Student: What makes this site hard to bind?

Tutor: It asks for two kinds of chemistry at once. Greasy side chains on its helices favour a water-shy partner, while the loops and helix ends around them carry polar groups, exposed backbone and charges of both signs. A binder has to bury the first without leaving the second poorly matched. The target is a pyrin domain-containing protein from the lizard Salvator merianae, and pyrin domains are small helical bundles best known from inflammasome signalling. The binder is a nanobody, a single antibody domain that makes most of its contacts through three loops, CDR1 to CDR3.

Student: Here are the two sequences, each numbered sequentially from its first residue, not by an antibody scheme.
Target: MKAPATWLRLCVSMAPLEEKELEKFTRRLRDLPVQQGSERIPGAQLQRATAGETSGLLLCYYGEDYAVQVAEGTLRAAGCALQADWLRQTNSGLQKLGQ
Starting nanobody: QVQLVESGGGLVQAGGSLRLSCAASGFDFSDAVLHWYRQAPGKEREWVAAIILGDGITHYADSVKGRFTISRDNAKNTVYLQMNSLKPEDTAVYYCNVEIFPSSTRFGNYWGQGTQVTVSA

Predicted complex (target, then binder):
């Protein structure tokens, strides 16, 4: 399987973040209350993670739909509203609610 | 083995154009995002543009939108950054950077060595 469309979109959305913004993003991500049934991403794996690595961890731990919601919210909380908007717009075809 | 080699930098007058190349090998383009970054002396590295290599979708920083165009030639394993209407503020070392989707055999964030772009007033 080729790289998931969601990983590609997450990676592009986080790439513009400066080092300080990415650090703020990952700190907020580590502190995020996890949804029931989800595991918390270990902080050690997020330390110094690149945009691509962080995107992979989001998908691994949260799955495609929840990873996008978490990433968008965390980007906004970190002050990166433009990137959050990009993620929301590019993810329109990935908005699936469970059946 | 992933290799990234930038070329095409140089000295150009304001208003001029340059085309940078990033020769990229050692990975499947469908698994990757390629970015251009730049770094001026004394400043943090700044993201410039990205292309999703598999489908060609592009994104640009506001500071370069409308002036720079990223494109690809998959047959040559090369990504280009066409830079038009150059300004002195565009002076920097330009880097290509590839992020490859994690798999059991490869995970990667790879950087080229950079190519200098200098825009004189």

Tutor: One caution first: the structures are computed models, and the binding effects, however reasonable they sound, are predicted and not measured.

In the starting model, V33 in CDR1 and I52 in CDR2 lie on the target's greasy L8 and V12. The CDR3 residues E99, F101 and P102 gather around W7, and D31 in CDR1 hydrogen-bonds to the backbone of A3.

Student: Take I57S first, in CDR2. What does trading a greasy side chain for a small polar one do?

Tutor: The substitution is predicted to be neutral, so the starting design remains the running best. I57 only grazes the target's R9, and S57 has no lasting contact at all. With so little touching the target here, there is probably little to lose.

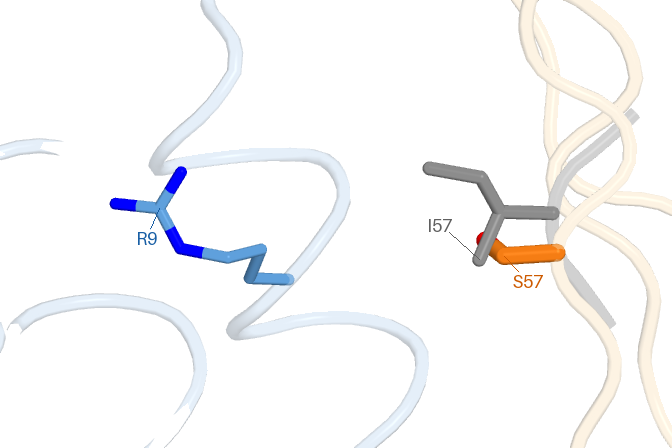
Close-up of I57S near target residue R9, with the old side chain in gray, the new one in orange and the target in blue. Only one of the repeated predictions is pictured each time, with dashes for its possible hydrogen bonds; only those that persist from model to model count as bonds in the text.

Student: Now D31N in CDR1. The shape hardly changes, but the negative charge goes. Does that matter?

Tutor: Predicted affinity increases, and D31N becomes the running best. N31 keeps the hydrogen bond to the backbone of A3 and also rests against that residue. Elsewhere, the binder's H35 now meets A15, and the backbone of T58 hydrogen-bonds to W86. A neutral amide may simply sit more comfortably against small, uncharged A3 than a charged acid does.

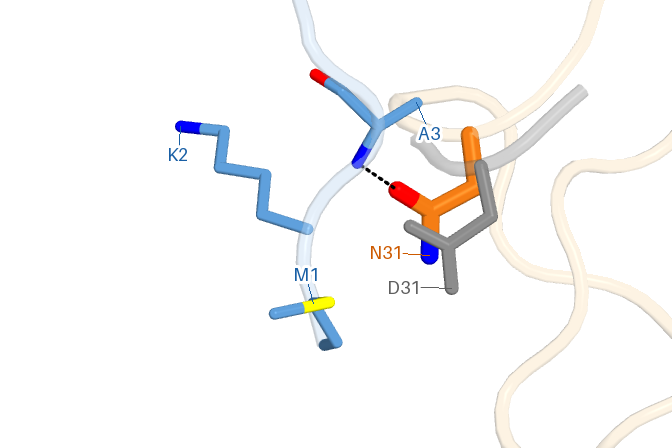
Close-up of D31N beside target residues M1, K2 and A3.

Student: With N31 in place, consider E99D in CDR3. The charge stays, and the side chain is one carbon shorter.

Tutor: This mutant is expected to reduce affinity by a large margin, so E99 stays. E99 hydrogen-bonds to the backbone of G52. D99 loses that bond and lies against W7, C11 and G52 instead. The whole pose also shifts: N31 loses its contact with A3, V33 its contact with L8, and H35 its contact with A15. The shorter reach probably costs the bond, but the contacts cannot say how much of the drop comes from that and how much from the shift.

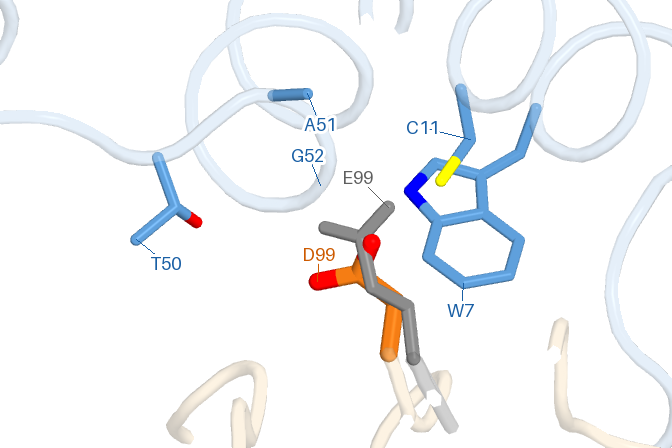
Close-up of E99D beside target residues W7, C11, T50, A51 and G52.

Student: Next is a pair, N31R+D55N, which puts a long positive side chain in CDR1 and removes a negative one from CDR2.

Tutor: The pair is predicted to be strongly deleterious, and neither substitution is kept. The model can no longer place either residue reliably, so there are no new contacts to read. What is at stake is N31's hydrogen bond and contact with A3, since D55 only skims R9. Arginine's positive charge may be unwelcome so close to the target's K2, but the two changes were made together, so the blame can't be assigned.

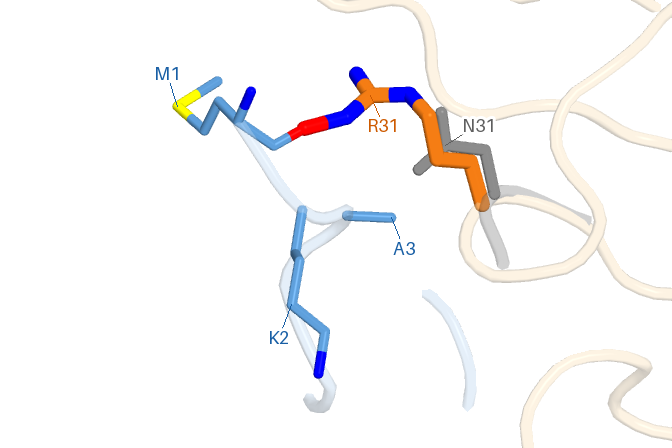
Close-up of N31R, from the N31R+D55N mutant, beside target residues M1, K2 and A3.

Student: What about E99D+P102L? Here the shorter acid comes with a leucine in place of a proline in the same loop.

Tutor: Predicted affinity increases, and both substitutions join D31N in the running best. D99 again lacks the hydrogen bond to G52 and now touches C11, while L102 comes only marginally near M1. W47 gains a contact with W86. Against that, A50 loses V12, I52 loses R9, and the backbone bond from T58 to W86 disappears. On balance, the contacts don't explain the gain. E99D alone was predicted to do badly on this same background, so the benefit depends on the combination, and P102L has no test of its own.

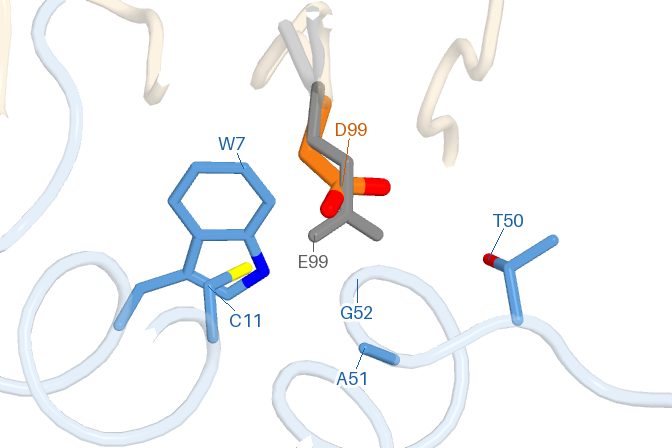
Close-up of E99D, from the E99D+P102L mutant, beside target residues W7, C11, T50, A51 and G52.

Student: Farther along CDR3 there is F107L, which swaps an aromatic ring for a smaller greasy side chain.

Tutor: A large decrease in predicted affinity follows, and F107 is retained. The phenylalanine spans W7, G52, E53 and G56, whereas L107 keeps the first three and loses G56. H35 also parts from A15, and N109 from T50. The smaller, ringless side chain probably covers this surface less well.

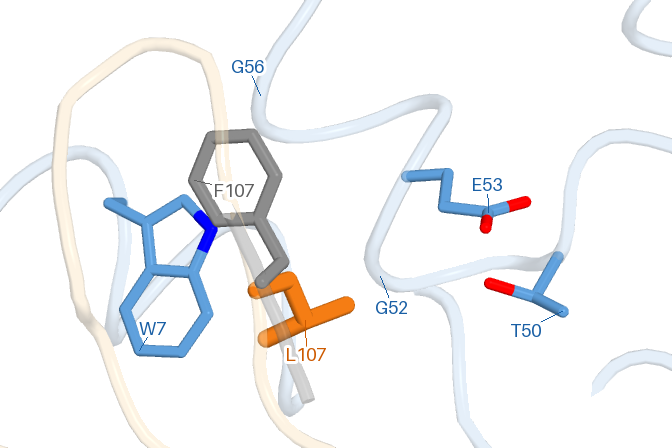
Close-up of F107L beside target residues W7, T50, G52, E53 and G56.

Student: Then I100V+F101I, two neighbours in CDR3. Both stay greasy, but one loses its ring.

Tutor: The double mutant is expected to reduce affinity, so the running best is unchanged. Position 100 looks much the same, with only a glancing contact to W7 before and after. F101, by contrast, touches M1, K2, A3, P4 and W7, and I101 gives up K2 and A3. D99 picks up W7, while N31 loses A3 and I52 loses V12. The loss of the broad aromatic ring is the likelier cause, though the pair doesn't isolate it.

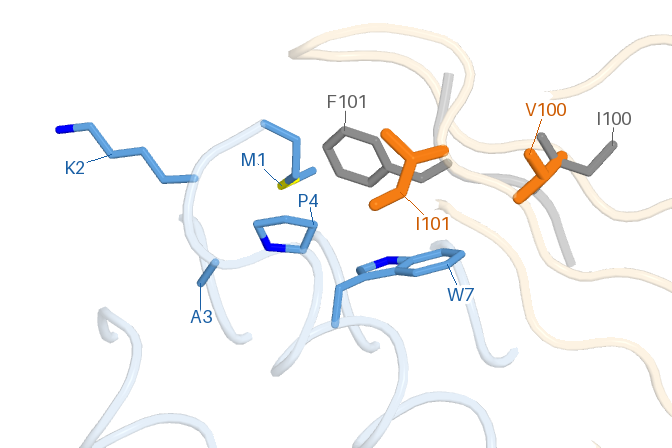
Close-up of I100V+F101I beside target residues M1, K2, A3, P4 and W7.

Student: Back to CDR2 for I57T. Threonine has a hydroxyl, as serine does, plus an extra methyl group.

Tutor: This one is predicted to be beneficial, and T57 is carried forward with N31, D99 and L102. The contacts offer no explanation: neither I57 nor T57 holds on to the target, and the one listed change is that H35 loses A15. Serine here was predicted to be neutral, but on the starting design, so the two results aren't a clean comparison.

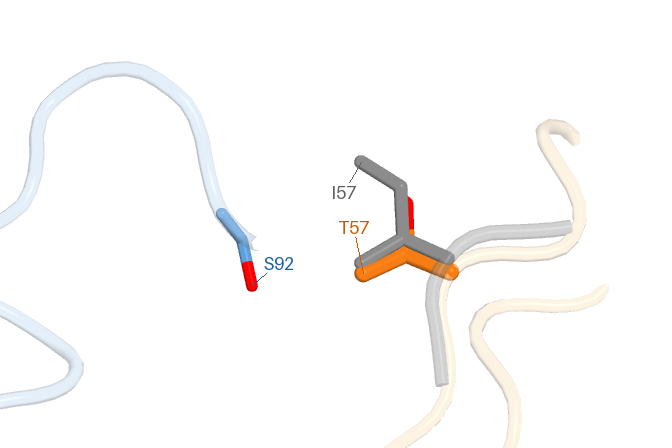
Close-up of I57T, with target residue S92 drawn.

Student: In CDR1, A32N replaces a tiny side chain with a larger polar one.

Tutor: Predicted affinity decreases, and A32 stays. Both the alanine and the asparagine only brush L8, but V33 next door loses its contact with C11. A bulkier polar group is probably a poor match for greasy L8.

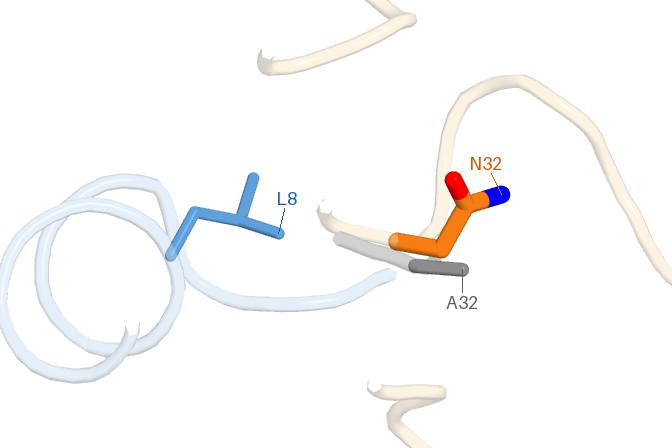
Close-up of A32N beside target residue L8.

Student: And V33K, which puts a long, positively charged side chain right beside it?

Tutor: It is predicted to be severely deleterious, so V33 is kept. The valine nestles against L8, C11 and V12. With lysine there, the model finds no pose it can trust. Burying a positive charge among those greasy residues is likely to be costly.

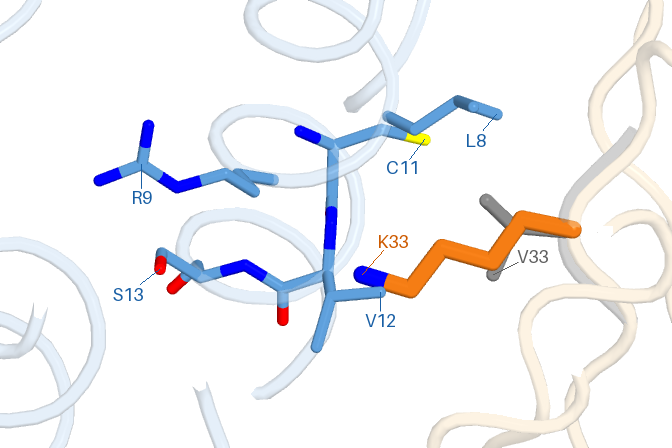
Close-up of V33K, laid onto the earlier design's pose, beside target residues L8, R9, C11, V12 and S13.

Student: Position 99 again, this time D99L. If the area around C11 is greasy, would a greasy side chain suit it?

Tutor: The model says no: affinity is expected to fall sharply, and D99 remains. D99 rests on C11, while L99 makes only light contact with W7, C11, A51 and G52. H35 regains A15, but V33 loses C11 and N109 loses T50. Leucine gives up the acid's charge and polarity, and its light contacts don't seem to repay that.

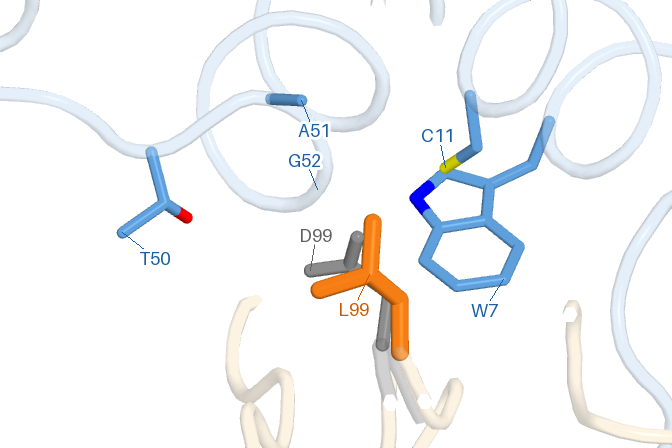
Close-up of D99L beside target residues W7, C11, T50, A51 and G52.

Student: Does D99M, longer and more flexible, fare differently?

Tutor: It too is predicted to be deleterious, though less severely than leucine, and the running best stands. M99 trades C11 for A51. H35 gains A15, and V33 again loses C11. As with leucine, the missing acid is a plausible cause.

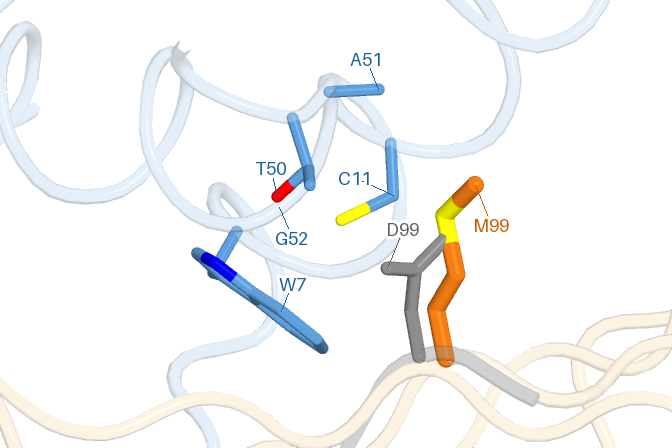
Close-up of D99M beside target residues W7, C11, T50, A51 and G52.

Student: F101L is a single substitution, so it tests the ring at 101 on its own.

Tutor: Predicted affinity drops by a large amount, and F101 stays. L101 still meets M1, A3 and W7 but loses K2 and P4, and F107 lets go of G52. Leucine is greasy too, so what is missing is probably the breadth of the aromatic ring.

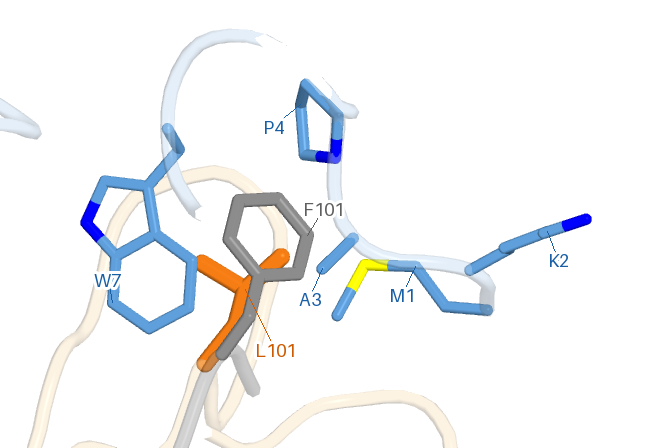
Close-up of F101L beside target residues M1, K2, A3, P4 and W7.

Student: What happens with N109V, near the end of CDR3, where a polar amide becomes a greasy branch?

Tutor: The mutant is expected to bind less well, so N109 is retained. Both side chains touch T50, and the one listed loss is V33's contact with C11. Valine may suit the polar threonine less well than asparagine does, but the contacts give only weak support for that.

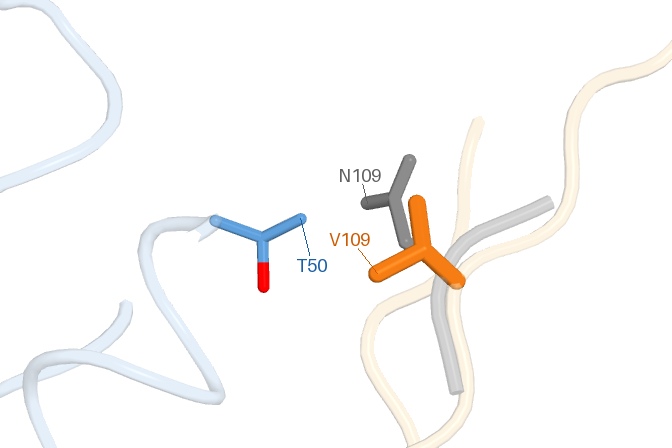
Close-up of N109V beside target residue T50.

Student: A32G goes the other way from asparagine and removes the side chain altogether.

Tutor: That is predicted to be deleterious as well, and A32 holds its place. G32 still just reaches L8, while I52 loses V12. Glycine leaves even less greasy surface here, which may be part of the reason, but the contacts show little change at the position itself.

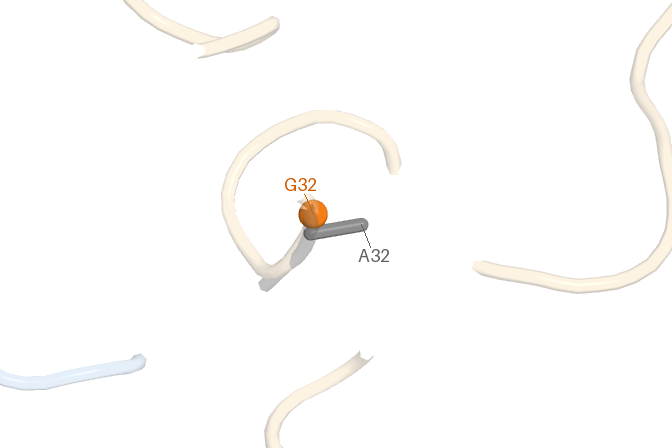
Close-up of A32G, where no target residue is close enough to be drawn.

Student: V33L keeps position 33 greasy and makes it slightly larger.

Tutor: Affinity is again predicted to decrease, and V33 stays. L33 keeps C11 and V12 but loses L8. Around it, N31 loses A3 and I52 loses V12. The extra size probably fits this spot less well.

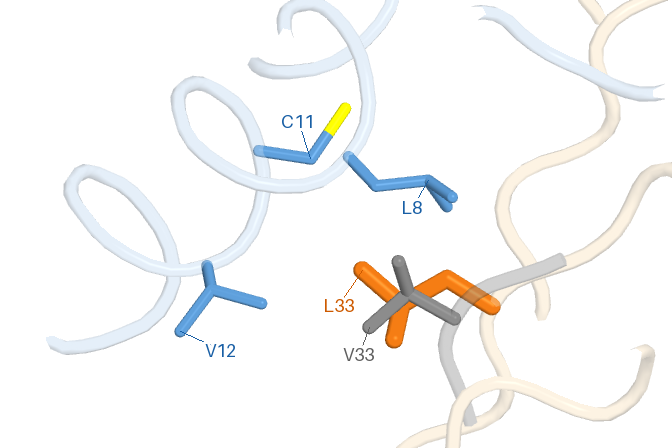
Close-up of V33L beside target residues L8, C11 and V12.

Student: One more pair, D99M+F101Y. The ring at 101 survives and gains a hydroxyl.

Tutor: The pair is predicted to reduce affinity, and neither substitution is adopted. Y101 keeps all five of F101's contacts: M1, K2, A3, P4 and W7. M99 touches C11 and A51, while V33 loses C11 and N109 loses T50. D99M was predicted to be harmful by itself, so it may account for the drop, but tyrosine at 101 is never isolated.

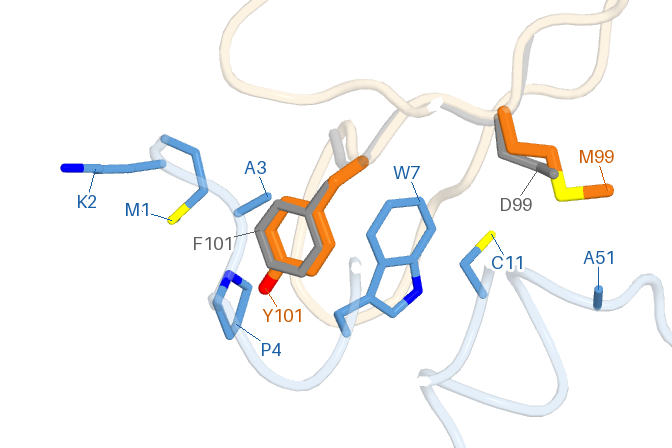
Close-up of D99M+F101Y beside target residues M1, K2, A3, P4, W7, C11 and A51.

Student: So which design comes out on top?

Tutor: The one carrying D31N+I57T+E99D+P102L, with a large predicted gain over the starting design and a confidently modelled interface.
Final nanobody: QVQLVESGGGLVQAGGSLRLSCAASGFDFSNAVLHWYRQAPGKEREWVAAIILGDGTTHYADSVKGRFTISRDNAKNTVYLQMNSLKPEDTAVYYCNVDIFLSSTRFGNYWGQGTQVTVSA

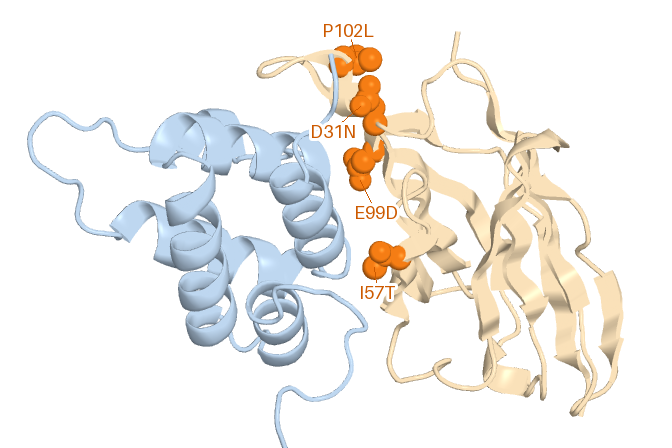
The whole final complex, with the target in pale blue, the binder in pale orange and the side chains that differ from the start as orange spheres.

Student: What does this target want from a binder?

Tutor: Above all, the predictions favor aromatic rings at two CDR3 positions. F101 covers M1 to P4 and W7, and F107 covers W7, G52, E53 and G56. Leucine at either one is predicted to cost a lot, so being greasy is not enough. Tyrosine at 101 remains an open question.

In CDR1, they favor a compact greasy side chain at 33, against L8, C11 and V12. Valine is preferred to leucine, and lysine is to be avoided. Alanine at 32 is favored over both asparagine and glycine. At 31, a small neutral amide that hydrogen-bonds to the backbone of M1 and A3 looks better than an acid, and arginine is a poor prospect, though it was only tried alongside D55N.

Student: And position 99?

Tutor: An acid, but which one depends on its surroundings. Aspartate is predicted to help alongside L102 and to hurt alongside P102, while leucine and methionine are both disfavored. At 109, asparagine beside T50 is preferred to valine. Threonine at 57 is favored without any contact to explain it.

Y37, W47, I52 and H59 also line the modelled interface, against A15, P16, W86, L8 and V12. None of them was varied, so their contacts suggest they matter but don't show what else might work there.